Designing a minibinder against a MarR family transcriptional regulator

The surface that this binder covered on its target, a MarR family transcriptional regulator, was built mostly from helices. It offered aromatic and aliphatic side chains for packing, interspersed with polar and charged groups. All structures and binding effects described here were computed estimates, and experiments would be needed to confirm them.

Target sequence: MHSIHLLDDDCFALRQASRHISKLYEYHLSTVDITPTQFSILGMLAVSAGLTMAELAKAMVMDRTTLVRALKPLQRRGLVATSAEGKRQRRLQIVLTVRGSKKLDDAAVHWAAAQASFEREFGAQQAAHLRSELFRMTHDTSDR

Starting binder, 63 residues: MARRLSPEGARAARRFFGTHFLMTLGDILADAPDDSPAETRRRLRQLAEMHRFFMRRVDRLAQ

Co-folded model of the target and the binder:
Amino acid sequence: MHSIHLLDDDCFALRQASRHISKLYEYHLSTVDITPTQFSILGMLAVSAGLTMAELAKAMVMDRTTLVRALKPLQRRGLVATSAEGKRQRRLQIVLTVRGSKKLDDAAVHWAAAQASFEREFGAQQAAHLRSELFRMTHDTSDR
Amino acid sequence: MARRLSPEGARAARRFFGTHFLMTLGDILADAPDDSPAETRRRLRQLAEMHRFFMRRVDRLAQ
């Protein structure tokens, strides 16, 4: 029994909870062949009607190289595309395609099922409380 | 022109961003041992800023 101290560590607990949640969502989203990261990218684009590479990297809290690698499968599958601006404008936007929008709609059903499964596992009030505390804690850290 | 969100759509969007926040927080913490403390703080600040930004955007679309 070597990890009792680690179970009491708040940082370890947060990492373990995040891993558990990610696996739950991954299980549900695998039905539609979309990872949680891919779903998040599609969702961001849907709400924003397109984002530049820099804007999407900021929204995903990823460096640009990591985001480019994450986008390649989505571009290859025709779910996202670059929107050319005029010749004088160098800012290309990443946009959701019609196929991507359809895929997001199909995947959203499974995303919602994952949310329901998580709330059944932990209780809806407990899940909401956890989110509230994590938002507050992250806000206090960002003030530095 | 951006479309307005129904009350149901707004609730779904807020839940989506909440879950995205939790997963991204987990990623940042998993990277923290290999990052400088300053880099970890920067990513946490960015996460909080973007979460507030999108939550306000959802609120606007729901009006």

The binder laid two helices against this surface. On helix 1, F16 sat among target F39, S40, G43 and W111, H20 hydrogen-bonded to target S40, and F21 rested on target L134, F135 and T138. Helix 2 reached target K58, A59 and V61, and its F54 met target M44. Each mutant was made from the best design so far and compared with it.

The change L22E, on helix 1, was computed to be unfavorable and was dropped. Leucine had packed against target R131 and L134, whereas glutamate formed a salt bridge with R131 and left L134. Partly burying a charge costs it contact with water, and the salt bridge may not have repaid that cost.

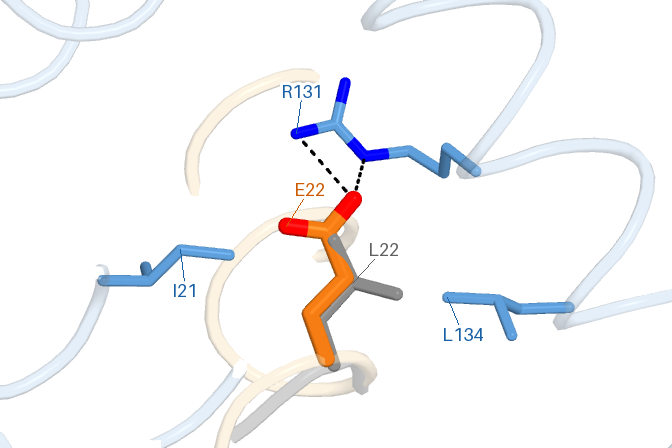
Binder change L22E, with the old side chain in gray, the new one in orange, and target I21, R131 and L134 in blue. Only one of the repeated predictions is pictured each time, with dashes for its possible hydrogen bonds; the text goes by what most predictions agree on, which may be fewer bonds.

Together, F16Y, I28T, Q46M and L47F were predicted to be very harmful. Binder F16 had been enclosed by target F39, S40, G43 and W111, while the other three residues lay at or near target V61. The mutant could not be placed reliably on the target, so its contacts were unknown. Tyrosine's added hydroxyl may have crowded the F16 site, but no single change could be blamed.

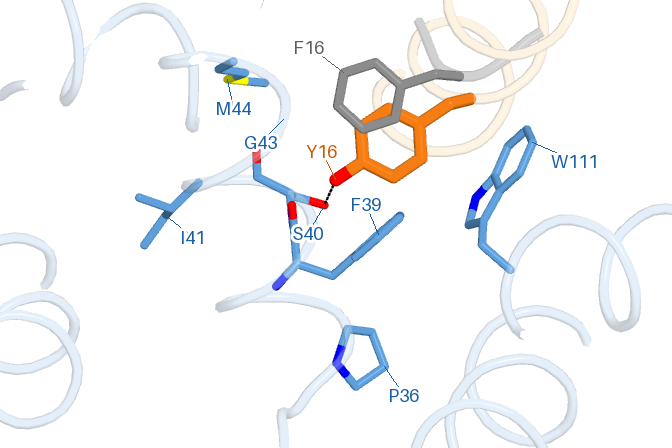
Binder change F16Y beside target F39, S40, G43 and W111.

Pairing T19M with L22E was computed to be strongly unfavorable. On helix 1, methionine reached target F39 but gave up threonine's hydrogen bond to target Y25, and E22 again paired with target R131, this time keeping L134. Binder M23 lost target Y25 and W111, and binder R15 traded a salt bridge with target E119 for packing on W111. Since the setback exceeded that of L22E alone, the longer side chain at 19 probably disturbed its neighbors.

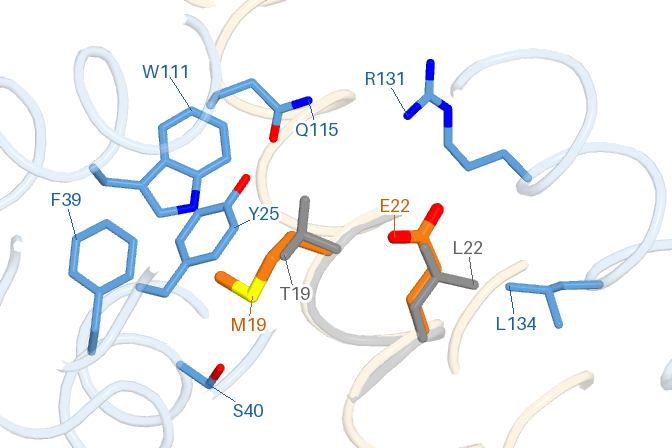
Binder changes T19M and L22E with target Y25, F39, W111, R131 and L134.

A mutant carrying G26N and R45T was predicted to be very harmful. Asparagine on helix 1 pressed against target S18, which glycine had only grazed. On helix 2, threonine lost arginine's hydrogen bond to the backbone of target S142, and elsewhere binder M23 slipped off target W111. Either crowding or the missing bond could have mattered. The starting design stayed in place.

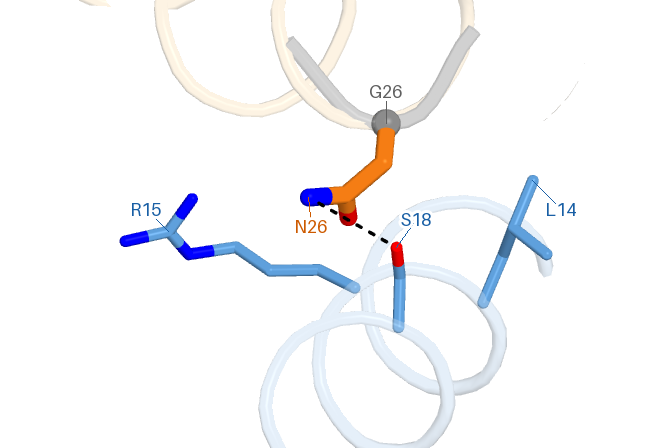
Binder change G26N near target L14, R15 and S18.

On helix 2, M50Q was predicted to be helpful, and this mutant became the best design so far. Glutamine lay against target K58 and A59 just as methionine had, while binder R3, in a distant loop, gained a hydrogen bond to the backbone of target A46. The local contacts did not explain the gain, although an amide may suit a site beside a lysine.

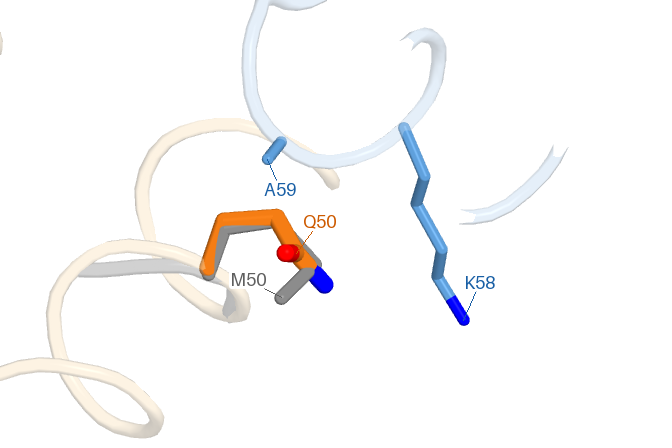
Binder change M50Q against target K58 and A59.

The combination of R3K, F17Y, R45P and Q46Y was computed to be highly unfavorable, and no dependable model of the complex emerged. Binder R3, R45 and Q46 had each hydrogen-bonded to the target backbone, and F17 had touched target M44 and V47. Proline lacks the backbone hydrogen that a helix relies on, which made R45P in helix 2 a plausible but unproven cause.

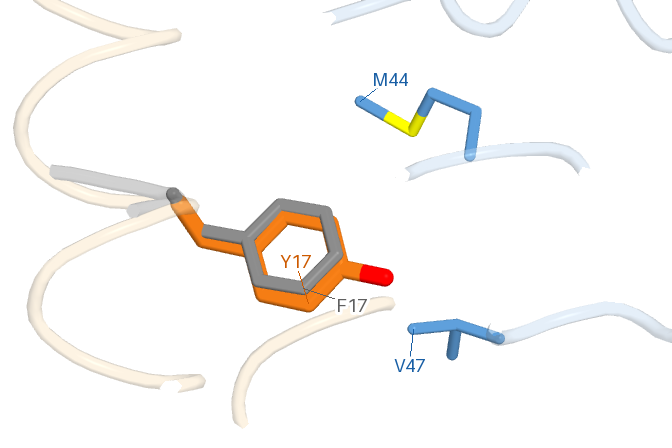
Binder change F17Y beside target M44 and V47.

With L22A and G26N, both on helix 1, the effect was predicted to be very harmful. In the best design so far, L22 touched target I21 and L134, and alanine reached neither. N26 again met target S18, while binder T19 lost its bond to target Y25 and binder L29 lost target R15. Both mutants containing G26N fared badly, suggesting little room there, though that change was never made alone.

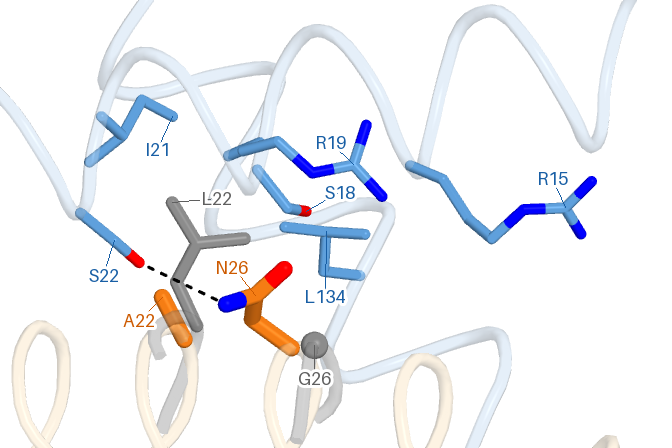
Binder changes G26N and L22A with target S18, I21 and L134.

The set R3K, M23F, Q46L and F54W was computed to be favorable, and all four changes were carried forward. On helix 2, tryptophan kept phenylalanine's contacts with target M44 and A59 and extended to V47, S48 and L51. On helix 1, F23 stayed against target I21, Y25 and P36, exchanging W111 for S22. Binder L46 still packed on target K58 and V61, but the hydrogen bonds from binder positions 3, 19 and 46 disappeared. Broader nonpolar packing apparently outweighed those losses, though this mutant alone could not divide the credit.

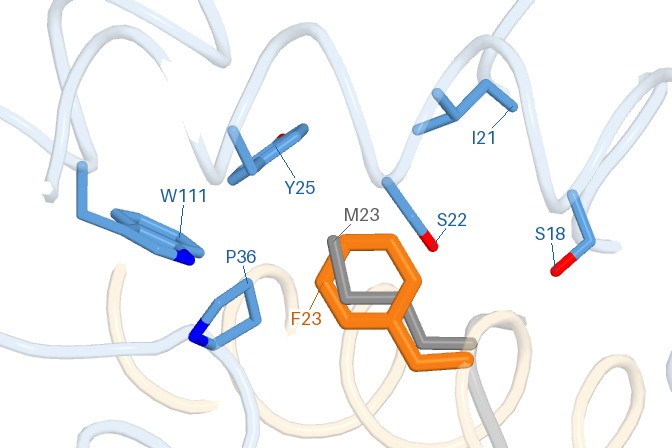
Binder change M23F among target I21, S22, Y25, P36 and W111.

L29V with A48D was predicted to be harmless but no improvement, and was not kept. Valine on helix 1 held target L14 and R15 but lost C11, and aspartate on helix 2 added a hydrogen bond to target H139. Meanwhile binder F21 drew away from target L134 and T138. The gains and losses may simply have cancelled.

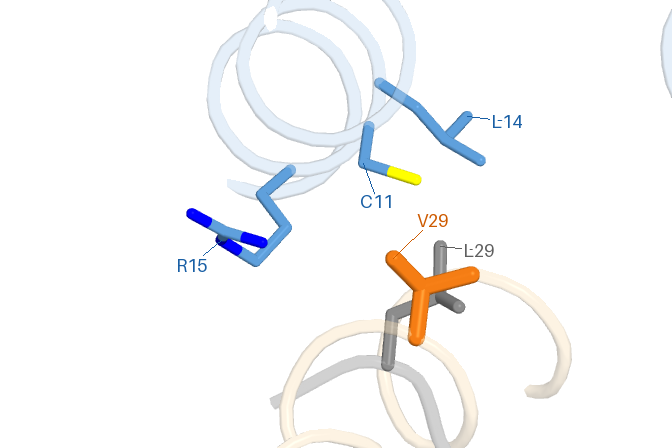
Binder change L29V near target C11, L14 and R15.

Combining A12F, H20F, L22E and R42A was computed to be unfavorable. Binder F12 gained packing on target W111, and position 42 made no lasting contact in either form. F20 lay against target S40, M44 and M60 but could not replace histidine's hydrogen bonds to S40 and the A59 backbone. That loss may have hurt, but E22, again paired with target R131, had already been a liability by itself.

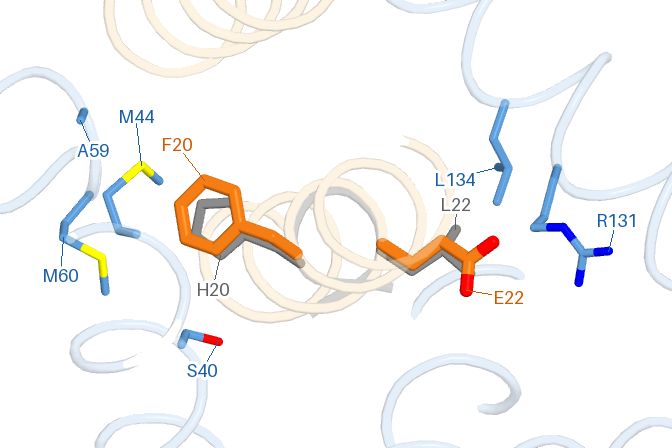
Binder changes H20F and L22E with target S40, M44, A59, M60, R131 and L134.

The single change W54I was predicted to be harmful. Isoleucine retained target M44 and V47 but fell short of S48, L51 and A59, and binder H20 lost its bond to the A59 backbone. New contacts elsewhere, including a salt bridge from binder R15 to target E119, did not compensate. This comparison isolated position 54 and suggested that the patch suited a broad ring better than a compact, branched side chain.

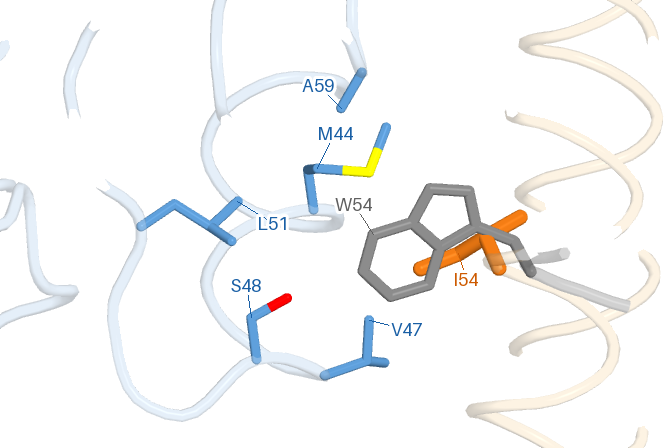
Binder change W54I against target M44, V47, S48, L51 and A59.

Two threonine changes on helix 1, F16T and L22T, were together computed to be unfavorable. T16 kept only target F39, leaving S40, G43 and W111, and T22 merely brushed target R131 and L134, where leucine had packed. Threonine was probably too short and polar to fill one or both sites.

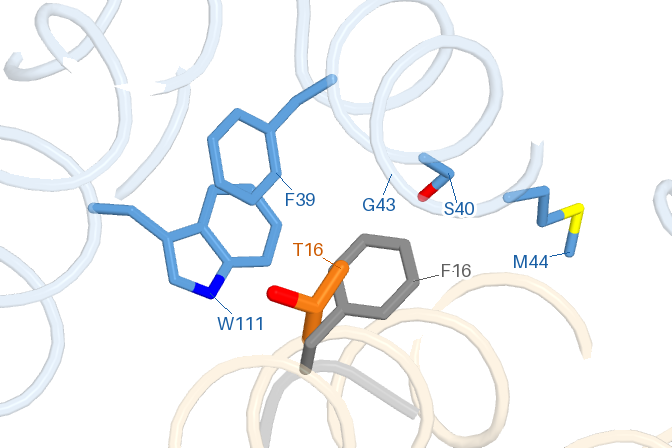
Binder change F16T beside target F39, S40, G43 and W111.

The mutant with F16I, F21S, L44S and L46I was predicted to be harmful. Like threonine, isoleucine at 16 reached only target F39, so being nonpolar did not suffice to preserve the ring's contacts. S21 abandoned target L134, F135 and T138. On helix 2, S44 lost a faint touch on target T138, and I46 kept target V61 but not K58. The cost plausibly came from thinner packing at several sites.

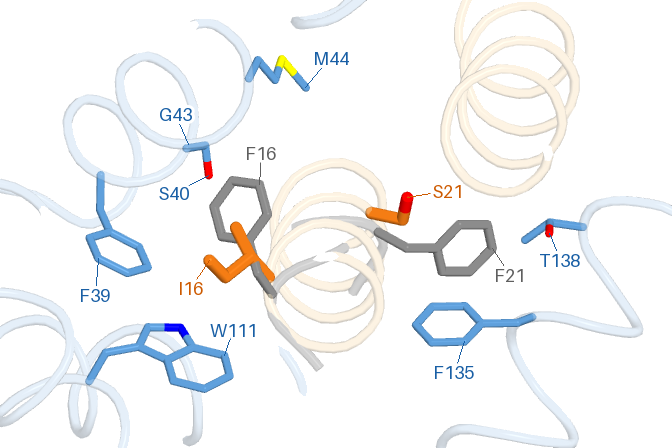
Binder changes F16I and F21S with target F39, W111, F135 and T138.

R43K, on helix 2, was computed to be neutral, and arginine was retained. Both side chains rested against target V61, which suggested that the hydrocarbon stem they share mattered more than the form of the charged tip.

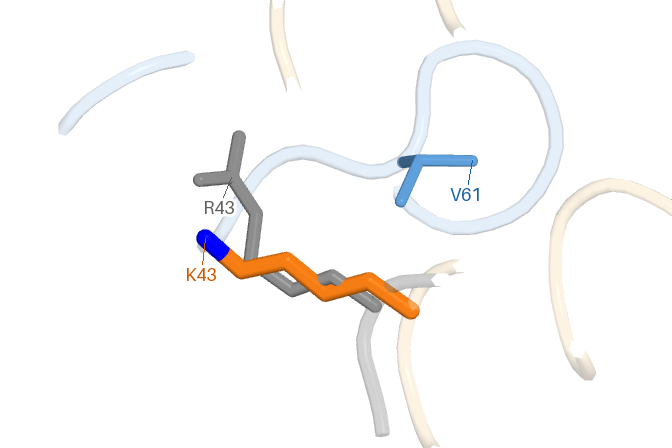
Binder change R43K next to target V61.

Making A12H and F17L on helix 1 was predicted to be helpful, and the pair entered the best design so far. Histidine packed on target W111, which alanine had hardly reached. Leucine only skimmed target M44 and gave up V47, but binder F16 now contacted V47, and binder H20 settled against target S40. Binder L22 lost target L134. The benefit could have come from the new ring contact, from extra room for F16, or from both.

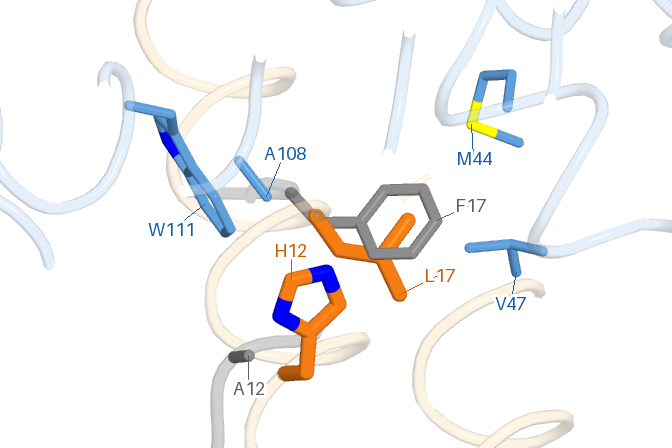
Binder changes F17L and A12H with target M44, V47, A108 and W111.

H12Q, G18A, F23M and W54F were jointly computed to be unfavorable and were discarded. Binder Q12 largely let go of target W111, as did T19, and M23 shifted from target Y25 and P36 to I21 and S22. F54 touched target M44 and A59 but missed V47, S48 and L51. Binder A18 gained target R131 and T19 regained its bond to target Y25, yet these gains apparently could not offset removing or shrinking three aromatic side chains.

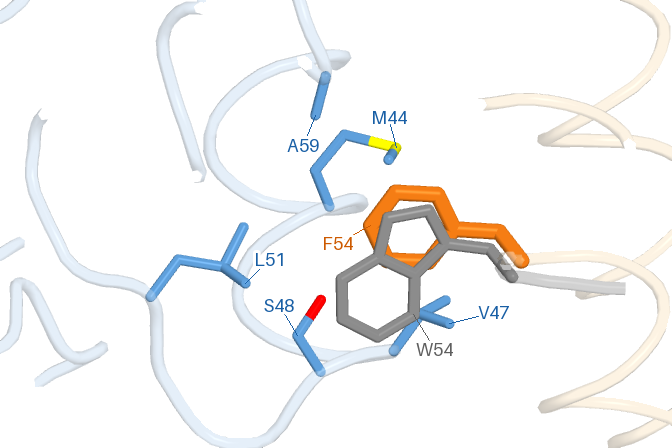
Binder change W54F against target M44, V47, S48, L51 and A59.

The best design overall therefore carried R3K, A12H, F17L, M23F, Q46L, M50Q and F54W. It was computed to be far more favorable than the starting design, and its interface was predicted with confidence.

Final binder: MAKRLSPEGARHARRFLGTHFLFTLGDILADAPDDSPAETRRRLRLLAEQHRFWMRRVDRLAQ

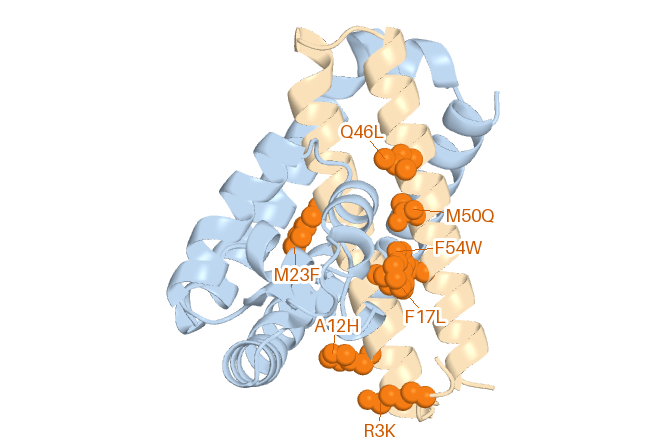
The whole final complex, with the target in pale blue, the binder in pale orange, and side chains that differ from the start as orange spheres.

Against this target, the predictions favored broad aromatic and nonpolar packing from both binder helices. On helix 1, that meant phenylalanine at 16 between target F39 and W111, at 21 against target L134, F135 and T138, and at 23 against target Y25 and P36. Histidine at 12 met target W111, and histidine at 20 combined packing with hydrogen bonds to target S40 and A59. These preferences, like those for threonine at 19 and glycine at 26, were inferred from grouped changes. Single changes gave firmer support for leucine over glutamate at 22, glutamine over methionine at 50, and tryptophan over isoleucine at 54, while position 43 accepted arginine or lysine.

The predictions argued against shrinking binder positions 16, 21, 22 or 54 and, more tentatively, against enlarging 19 or 26 or replacing the arginine at 45, whose side chain reached target S142. They also discouraged placing a charge at 22, even where it could form a salt bridge.